The target is the viral A-type inclusion protein from Leadbetterella byssophila, possibly one domain of it: MKFLVWALSAFLFLSCASSNSETEELYNALVKGHDEVMPKSMAISSIRESMMKAVENAPEEKKNQALDISTRLLKAEDKMNTWMVEFGDAINGKEEDKLASYKKLHEEITQLKEDTETAIADAKALTAEFQ

The starting antibody Fv, with its heavy and light chains each numbered sequentially: VH: EVQLQESGPSLVKPSQTLSLTCSVTGDSVTSLYWSWIRKFPGNKLEYMGYIDDEGDTKYHPSLKSRISITRDTSKNQHYLQLSSVTTEDTATYYCANFPGEYWGEGTLVTVSA VL: DIVLTQSPATLSVTPGDSVSLSCRASQSVYFFLHWYQQKSHESPRLLIKYLNQRASGIPSRFSGSGSGTDFTLSINSVETEDFGMYFCQQIFSFPLTFGGGTKLEIK

Predicted starting complex, target first:
């Protein structure tokens, strides 16, 4: 009986500590996401320029493909800028809102990482066809 | 622990190309992004550019026509080349990771006739 | 380019004093601001990342505060090993830029 009560109390205490640390873990994941994606996002202009040069004399179908990829690259770049602003706003927001805001931002940076990397890979693959 | 060490010449003549090597040791270095930063006389720091884990680079606009950052992942090295140097390129050159947790010791490069 | 202006350029203090170093950005960088220390003949050392997070091994007497365009590095009870150069850096927009530095020196 004493053993079970103490173990239950310890389990609840660990659960509370885990809940309080979830916001900190999410914050650290957001910082890591920024560090992973921002350098790739900053390279988008160079990658897009190289692709557009590579397809300059390509068939119209390939030029249209390049324009589609260029649009995806520009959208990813804009989303990264918006995400950074929203992260800053969340940090300065009410403490009671941070967990929910950080969860939303984490989903967004996870998707943005994939969208950024995929658009870059498609741009590099198209560029390589004409080099 | 990640460690960085710059190497290369300490004296370069105007109009030549400055070439530096950063050697990296430690765990998990293949997933890091690598930067070059320089410190001018008078304590001005300039972020020159970086190379990411896929080999893509981004350069400071003022250096874009003269700078090249490359890497050799099999040697855990990355390289800086800065062409057409002038005395205004005299600085201490550092390699570092992005976002700046690990720095090399720095190497002073003097550009002098 | 985002310009970071640090003030004062030089701050002369006695060990034990508490000090504040200012960094002002030409446009908002939100919380994407780092602080570095560089002692004589050493490499820059990351002190504070992302506005207010102390880097690993940094003493609690160092703290960062501010937001947007106005940032402060605070050193509570300066110790003799704290004398040297302090730089802010924004990591919000490329090119990444540094402030001109504040020299913390013994009075």
């Amino acid at each position: 009986m004493k053993f079970l009560v103490w173990a239950l109390s310890a389990f609840l205490f660990l659960s509370c500590a885990s809940s309080n640390s979830e916001t900190e873990e999410l914050y650290n994941a957001l910082v890591k996401g920024h560090d992973e994606v921002m350098p790739k996002s900053m390279a988008i202009s160079s990658i897009r320029e190289s692709m557009m040069k590579a397809v300059e004399n390509a068939p119209e179908e390939k030029k249209n493909q390049a324009l589609d990829i260029s649009t995806r690259l520009l959208k990813a770049e804009d989303k990264m800028n918006t995400w950074m602003v929203e992260f800053g706003d969340a940090i300065n927001g009410k403490e009671e809102d941070k967990l929910a805001s950080y969860k939303k931002l984490h989903e967004e940076i996870t998707q943005l990482k994939e969208d950024t990397e995929t658009a870059i890979a498609d741009a590099k693959a198209l560029t390589a066809e004409f080099q | 622990e990640v460690q960085l060490q710059e190497s290369g010449p300490s004296l370069v003549k105007p109009s030549q190309t400055l070439s530096l090597t950063c050697s990296v040791t430690g765990d998990s270095v293949t997933s890091l992004y690598w930067s070059w930063i320089r410190k001018f006389p008078g304590n001005k720091l300039e972020y020159m550019g970086y190379i990411d884990d896929e080999g893509d680079t981004k350069y400071h606009p003022s250096l874009k026509s003269r700078i090249s950052i490359t890497r050799d992942t099999s040697k855990n090295q990355h390289y800086l080349q800065l062409s057409s140097v002038t005395t205004e390129d005299t600085a201490t050159y550092y390699c570092a990771n992005f976002p700046g947790e690990y720095w090399g010791e720095g190497t002073l490069v003097t550009v002098s006739a | 380019d985002i310009v970071l202006t640090q003030s004062p350029a030089t701050l002369s203090v006695t060990p034990g004093d508490s000090v504040s170093l200012s960094c002002r950005a030409s446009q908002s960088v939100y919380f994407f601001l780092h602080w570095y220390q560089q002692k004589s003949h050493e490499s820059p050392r990351l002190l504070i990342k992302y506005l207010n997070q102390r880097a690993s091994g940094i003493p609690s007497r160092f703290s960062g505060s501010g937001s947007g365009t106005d940032f402060t590095l605070s050193i509570n009870s300066v110790e003799t090993e704290d004398f040297g150069m302090y730089f802010c850096q924004q990591i919000f927009s490329f090119p990444l830029t540094f402030g001109g530095g504040t020299k913390l020196e013994i009075k």

All structures and effects described here come from computational predictions of the binding interface, and none has been measured.

## Design 1: heavy D52T

Consider heavy D52T, in CDR-H2, where Asp52 forms a salt bridge with the target's Lys40. This mutation is predicted to improve binding greatly.

Thr52 gives up the salt bridge and packs against the target's Pro39 and Lys40. Nearby, heavy Glu54 picks up a salt bridge to Lys40 and a hydrogen bond from its own backbone to the target's Lys124, though it also comes close to the like-charged target residue Glu117. The loop is rich in acids, so it can probably spare one, and threonine's methyl group may suit the proline ring better than a carboxylate does. This design becomes the parent, the sequence to which the next mutation is added and against which it is compared.

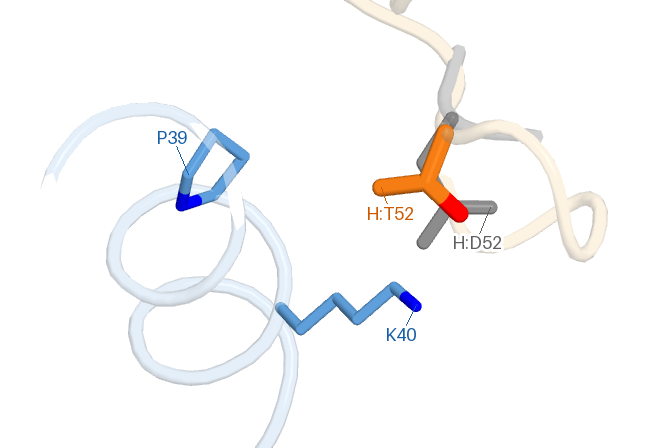
Heavy D52T beside the target's Pro39 and Lys40, with the old side chain in gray, the new one in orange and target residues in blue. Dashes in these pictures mark polar contacts in a single prediction; the text follows the consensus of the predictions, so the two can differ.

## Design 2: heavy P99L

Let's talk about heavy P99L, in CDR-H3, where Pro99 rests against the target's Asp35. In the model, it hurts binding badly.

Leu99 still touches Asp35, and light Leu96 gains contact with the target's Met42. However, heavy Phe98 loses its packing on Asp35, and heavy Glu54 moves out of range of both Lys40 and Glu117 on the target. Proline restricts the backbone, so it may be holding this short loop in a shape that positions its neighbor. The parent keeps Pro99.

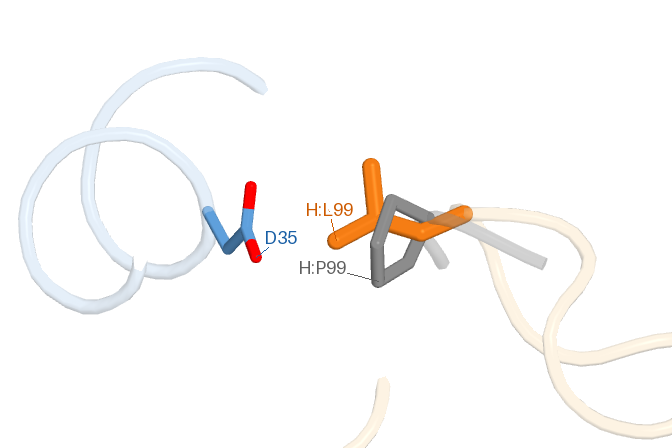
Heavy P99L beside the target's Asp35.

## Design 3: light F31L

Light Phe31, in CDR-L1, lies against the target's Phe87, Gly88 and Ile91. Light F31L appears to improve predicted binding.

Leu31 keeps the contacts with Phe87 and Ile91 and lets go of Gly88. Meanwhile, light Phe32 reaches the target's Phe87, and light Ile91 reaches the target's His34. A smaller hydrophobic side chain probably still suits this nonpolar patch while letting its neighbors settle closer. F31L joins D52T in the parent.

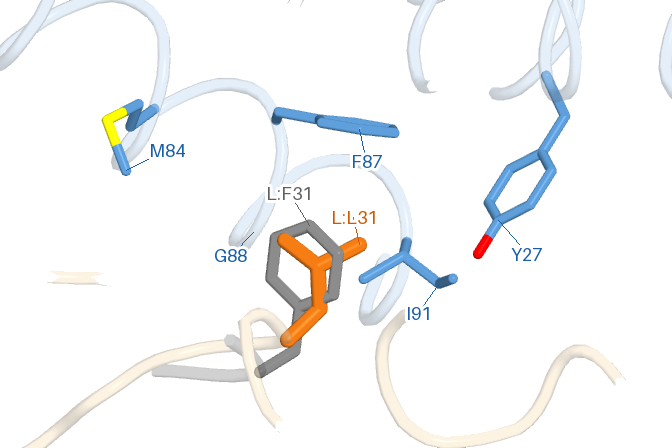
Light F31L with the target's Tyr27, Met84, Phe87, Gly88 and Ile91.

## Design 4: heavy D53N

Consider heavy D53N, which removes the charge from a CDR-H2 aspartate that forms a salt bridge with the target's Lys40. Predicted binding stays about the same.

Asn53 only grazes Lys40, and heavy Thr52 also loses its packing on that lysine. A salt bridge open to water often contributes little, because both charges are well solvated when apart, and that may be the case here. The parent retains Asp53.

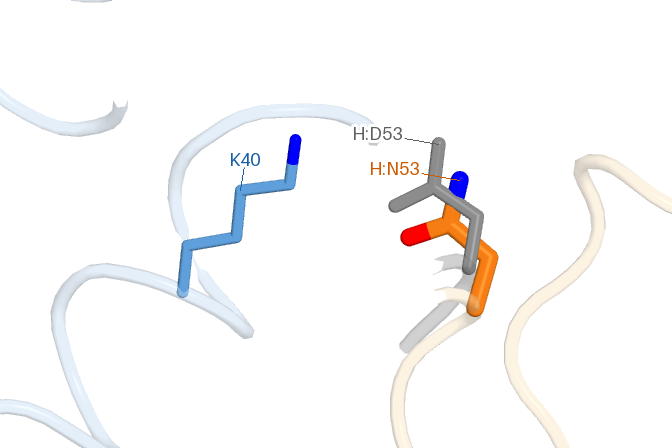
Heavy D53N beside the target's Lys40.

## Design 5: heavy Y33T

Let's talk about heavy Y33T, in CDR-H1. Tyr33 packs against the target's Glu36 and Pro39 and makes a hydrogen bond to the Glu36 backbone. The mutation hardly changes computed binding.

The much shorter Thr33 touches only Pro39, while heavy Phe98 gains a contact with the target's His34. That gain may offset the loss, or the Glu36 contacts may be worth less than they look. Tyr33 stays in the parent.

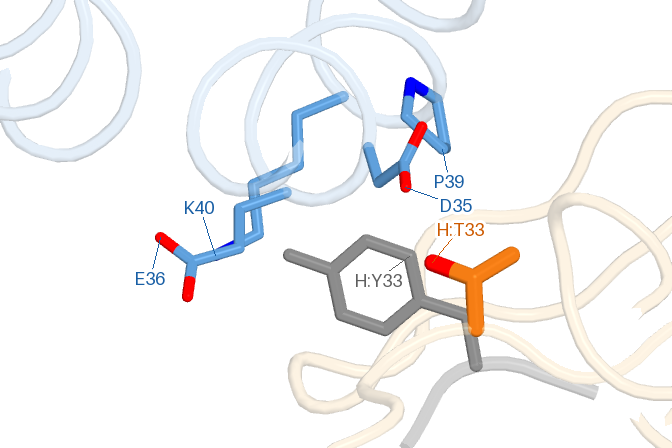
Heavy Y33T with the target's Asp35, Glu36, Pro39 and Lys40.

## Design 6: light Y50F

Light Tyr50, in CDR-L2, packs against the target's Val31 and His34 and forms hydrogen bonds with His34 and Asp35. Its backbone also bonds to the target's Tyr27. Light Y50F appears to impair predicted binding severely.

Phe50 preserves the packing but none of the hydrogen bonds. Heavy Phe98 also shifts its contact from the target's Asp35 to Met42. Since phenylalanine is tyrosine without the hydroxyl, the likely lesson is that this group anchors the antibody to the polar His34 and Asp35. The mutation is dropped.

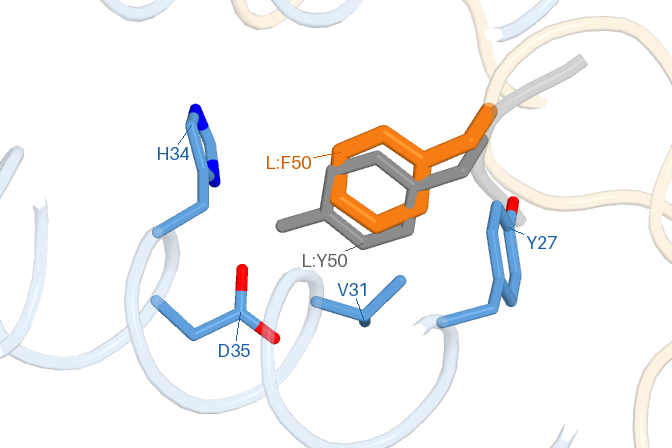
Light Y50F with the target's Tyr27, Val31, His34 and Asp35.

## Design 7: heavy F98W

Consider heavy F98W, in CDR-H3, where Phe98 sits against the target's Asp35 and Pro39. The model indicates that it improves binding.

Trp98 keeps those contacts, extends to the target's Met38 and Met42, and forms a hydrogen bond with the Asp35 backbone. Light Gln53 loses its contact with the target's Tyr27. Tryptophan probably fits because its larger ring covers more of this nonpolar helical surface and carries an NH donor that phenylalanine lacks. The parent now contains heavy D52T+F98W and light F31L.

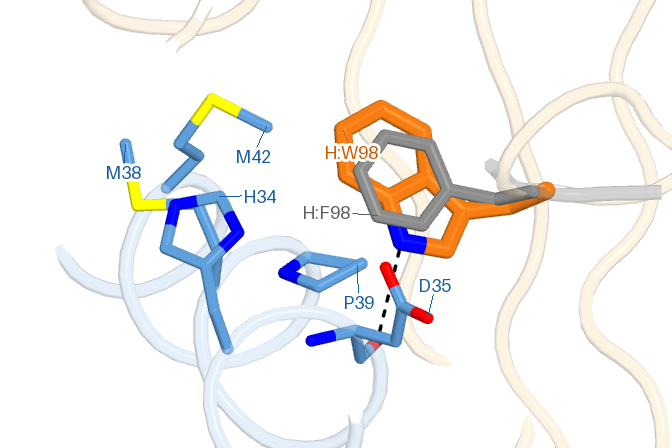
Heavy F98W with the target's His34, Asp35, Met38, Pro39 and Met42.

## Design 8: light F94I

Let's talk about light F94I, in CDR-L3, where Phe94 leans on the target's Met42. It is predicted to hurt binding.

Ile94 still touches Met42, and an unfavorable approach between heavy Glu101 and the target's Asp35 even disappears, so the contacts alone do not explain the result. One possibility is that a flat aromatic ring pairs with methionine better than a branched aliphatic group does. The parent is unchanged.

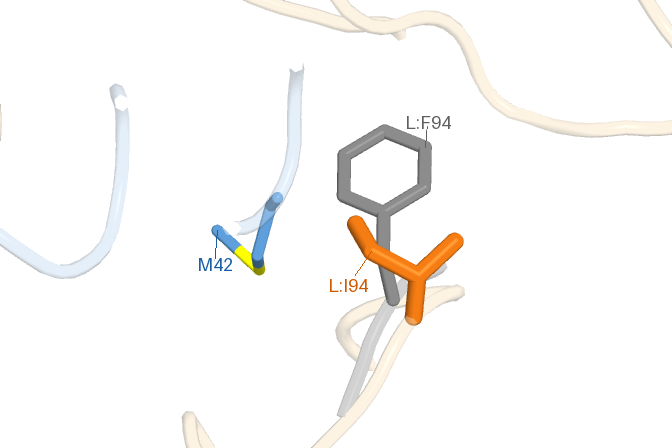
Light F94I beside the target's Met42.

## Design 9: heavy T57L

Heavy Thr57, in CDR-H2, only brushes the target's Ala43. Heavy T57L appears to have little effect on modelled binding.

Leu57 makes the same marginal contact, and heavy Asp56 loses its packing on the target's Ile47. This position probably lies too far from the target for extra hydrophobic bulk to be useful. The parent keeps Thr57.

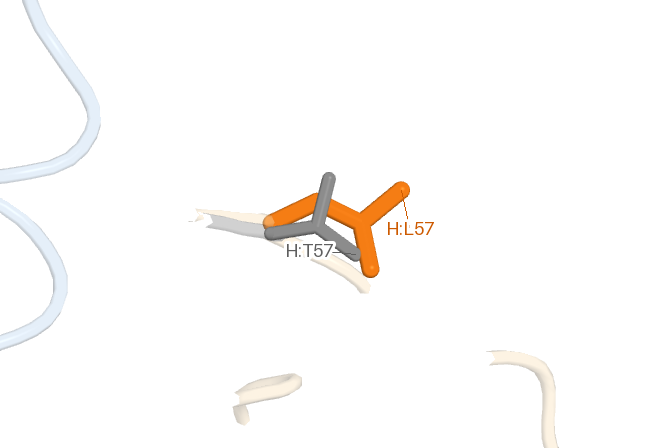
Heavy T57L, with no target residue close enough to be drawn.

## Design 10: light F94L

Consider light F94L, another replacement for the phenylalanine that packs on the target's Met42. Predicted binding worsens.

Leu94 maintains contact with Met42, but heavy Lys58 loses its hydrogen bond to that residue's backbone. Leucine and isoleucine branch differently and both fall short, which suggests that hydrophobicity alone is insufficient and that the ring's size or shape matters. Phe94 remains in the parent.

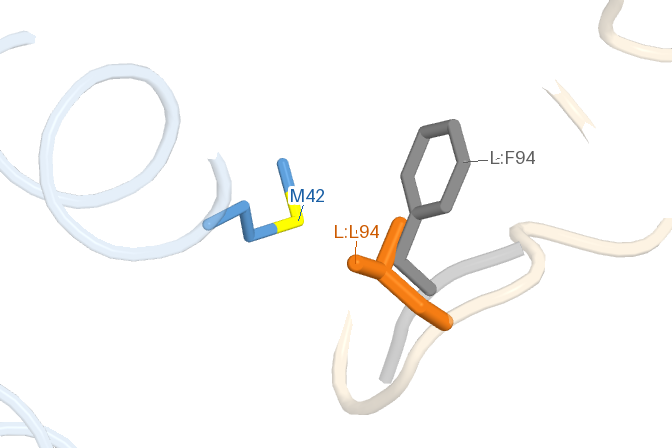
Light F94L beside the target's Met42.

## Design 11: heavy E54D

Let's talk about heavy E54D, in CDR-H2. In the current parent, Glu54 engages the target only through a hydrogen bond from its own backbone to Lys124. Shortening the side chain leaves predicted binding about where it was.

Asp54 keeps that bond and adds a salt bridge with the target's Lys40. Together with D53N, this suggests that gaining or losing a single charge pair at Lys40 matters little. The mutation is not carried forward.

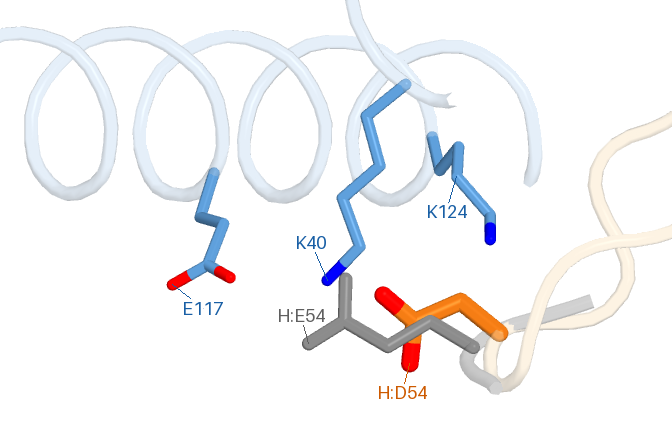
Heavy E54D with the target's Lys40, Glu117 and Lys124.

## Design 12: light F32S

Light Phe32, in CDR-L1, nestles against the target's His34, Met84 and Phe87. Light F32S appears to weaken computed binding.

Ser32 makes only faint contact with Met84, and the antibody adopts a different pose. A small polar side chain probably cannot fill the space the ring occupied, although the changed pose makes it hard to attribute the loss to particular contacts. The parent holds on to Phe32.

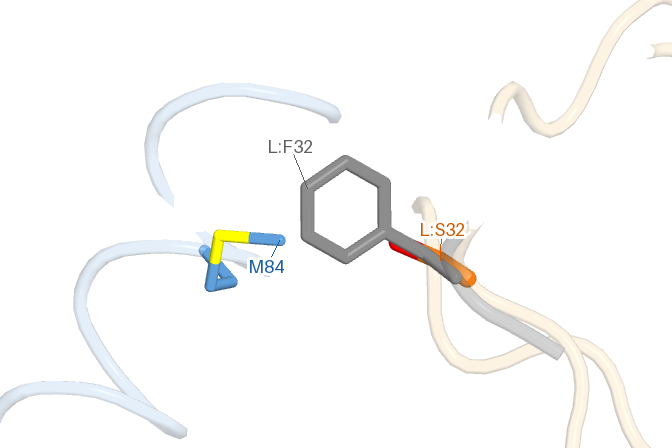
Light F32S beside the target's Met84, with the old binder laid onto the new pose.

## Design 13: light Y50R

Consider light Y50R. In the current parent, Tyr50 packs against the target's Val31, His34 and Asp35 and forms hydrogen bonds with His34 and Asp35. The mutation is predicted to worsen binding sharply.

Arginine could in principle pair with Asp35, but Arg50 touches only Val31. Heavy Trp98 loses its hydrogen bond to the Asp35 backbone, and both it and heavy Tyr50 lose their packing on the target's Met42, while light Gln53 regains the target's Tyr27. Taken with Y50F, this suggests that the site needs a hydroxyl held in place by a rigid ring. Light Tyr50 stays.

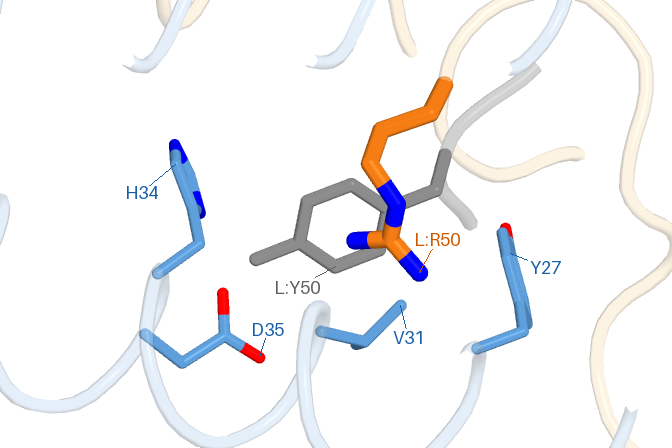
Light Y50R with the target's Tyr27, Val31, His34 and Asp35.

## Design 14: heavy D56E

Let's talk about heavy D56E, in CDR-H2, where Asp56 touches the target's Ile47 and forms a salt bridge with its Lys124. The mutation makes little difference to predicted binding.

The longer Glu56 keeps the salt bridge and trades Ile47 for packing against the target's Lys40, Ile120 and Lys124. Lysine is flexible and can probably meet an acid of either length. The parent retains Asp56.

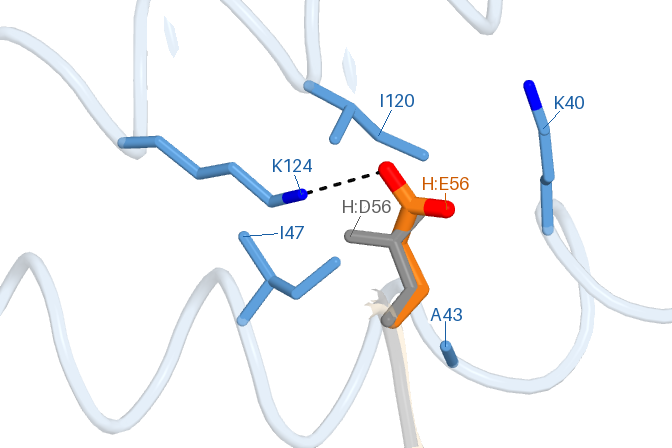
Heavy D56E with the target's Lys40, Ala43, Ile47, Ile120 and Lys124.

## Design 15: light N52R

Light Asn52, in CDR-L2, is only just in contact with the target's Tyr27. Light N52R appears to leave modelled binding essentially unchanged.

Arg52 brings its positive charge near the target's Lys98, while light Gln53 gains a hydrogen bond to Tyr27. The repulsion and the new bond may cancel, or both may be weak at this edge of the interface. The mutation is set aside.

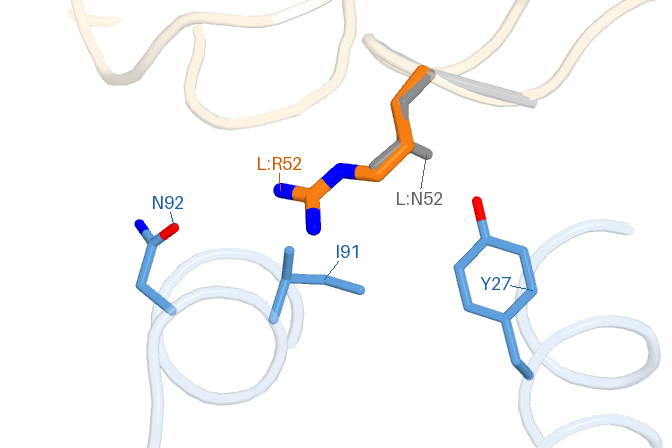
Light N52R with the target's Tyr27, Ile91 and Asn92.

## Design 16: heavy Y50H

Consider heavy Y50H, in CDR-H2. Heavy Tyr50 packs against the target's Pro39 and Met42 and donates a hydrogen bond to the Pro39 backbone. Predicted binding remains about the same.

His50 reproduces all of these interactions. Histidine also offers a flat ring with a hydrogen bond donor, which is probably why it can stand in for tyrosine. With no gain, the parent keeps heavy Tyr50.

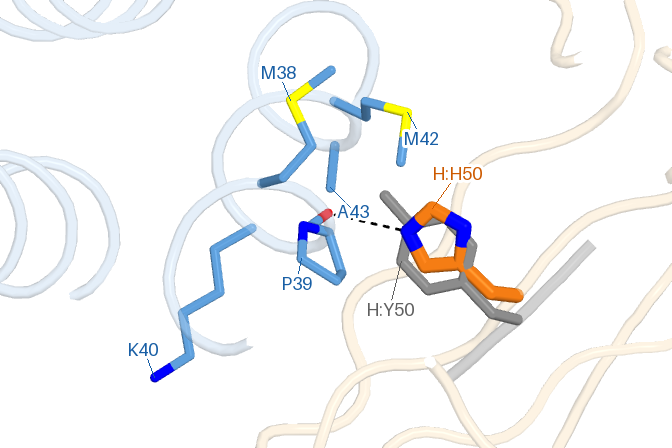
Heavy Y50H with the target's Met38, Pro39, Lys40, Met42 and Ala43.

## What this target wants from a binder

The best design overall is design 7, carrying heavy D52T+F98W and light F31L. It is predicted to bind far better than the starting antibody, and its interface is modelled with confidence.

Its sequence is: VH: EVQLQESGPSLVKPSQTLSLTCSVTGDSVTSLYWSWIRKFPGNKLEYMGYITDEGDTKYHPSLKSRISITRDTSKNQHYLQLSSVTTEDTATYYCANWPGEYWGEGTLVTVSA VL: DIVLTQSPATLSVTPGDSVSLSCRASQSVYLFLHWYQQKSHESPRLLIKYLNQRASGIPSRFSGSGSGTDFTLSINSVETEDFGMYFCQQIFSFPLTFGGGTKLEIK

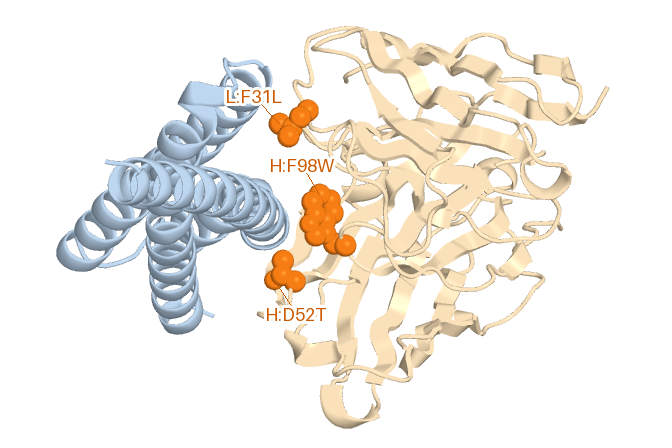
The whole final complex, with the target in pale blue, the binder in pale orange and the side chains that differ from the start as orange spheres.

The predictions favor a binder that covers the target's helical surface from His34 to Met42 with rings and well-placed hydrogen bond donors. They call for tyrosine at light 50 to engage His34 and Asp35, tryptophan at heavy 98 to span Asp35 to Met42, and proline beside it at heavy 99. Phenylalanine is preferred at light 94 against Met42, and threonine over aspartate at heavy 52 against Pro39. On the target patch formed by Met84, Phe87 and Ile91, they favor phenylalanine at light 32 next to the smaller leucine at light 31.

The models tolerate the substitutions tried at heavy 33, 50, 53, 54, 56 and 57 and at light 52, with no clear benefit from an extra salt bridge to the target's Lys40 or more bulk at the rim. They argue against losing the hydroxyl of light Tyr50, replacing heavy Pro99 with leucine, or removing the aromatic rings at light 32 and 94.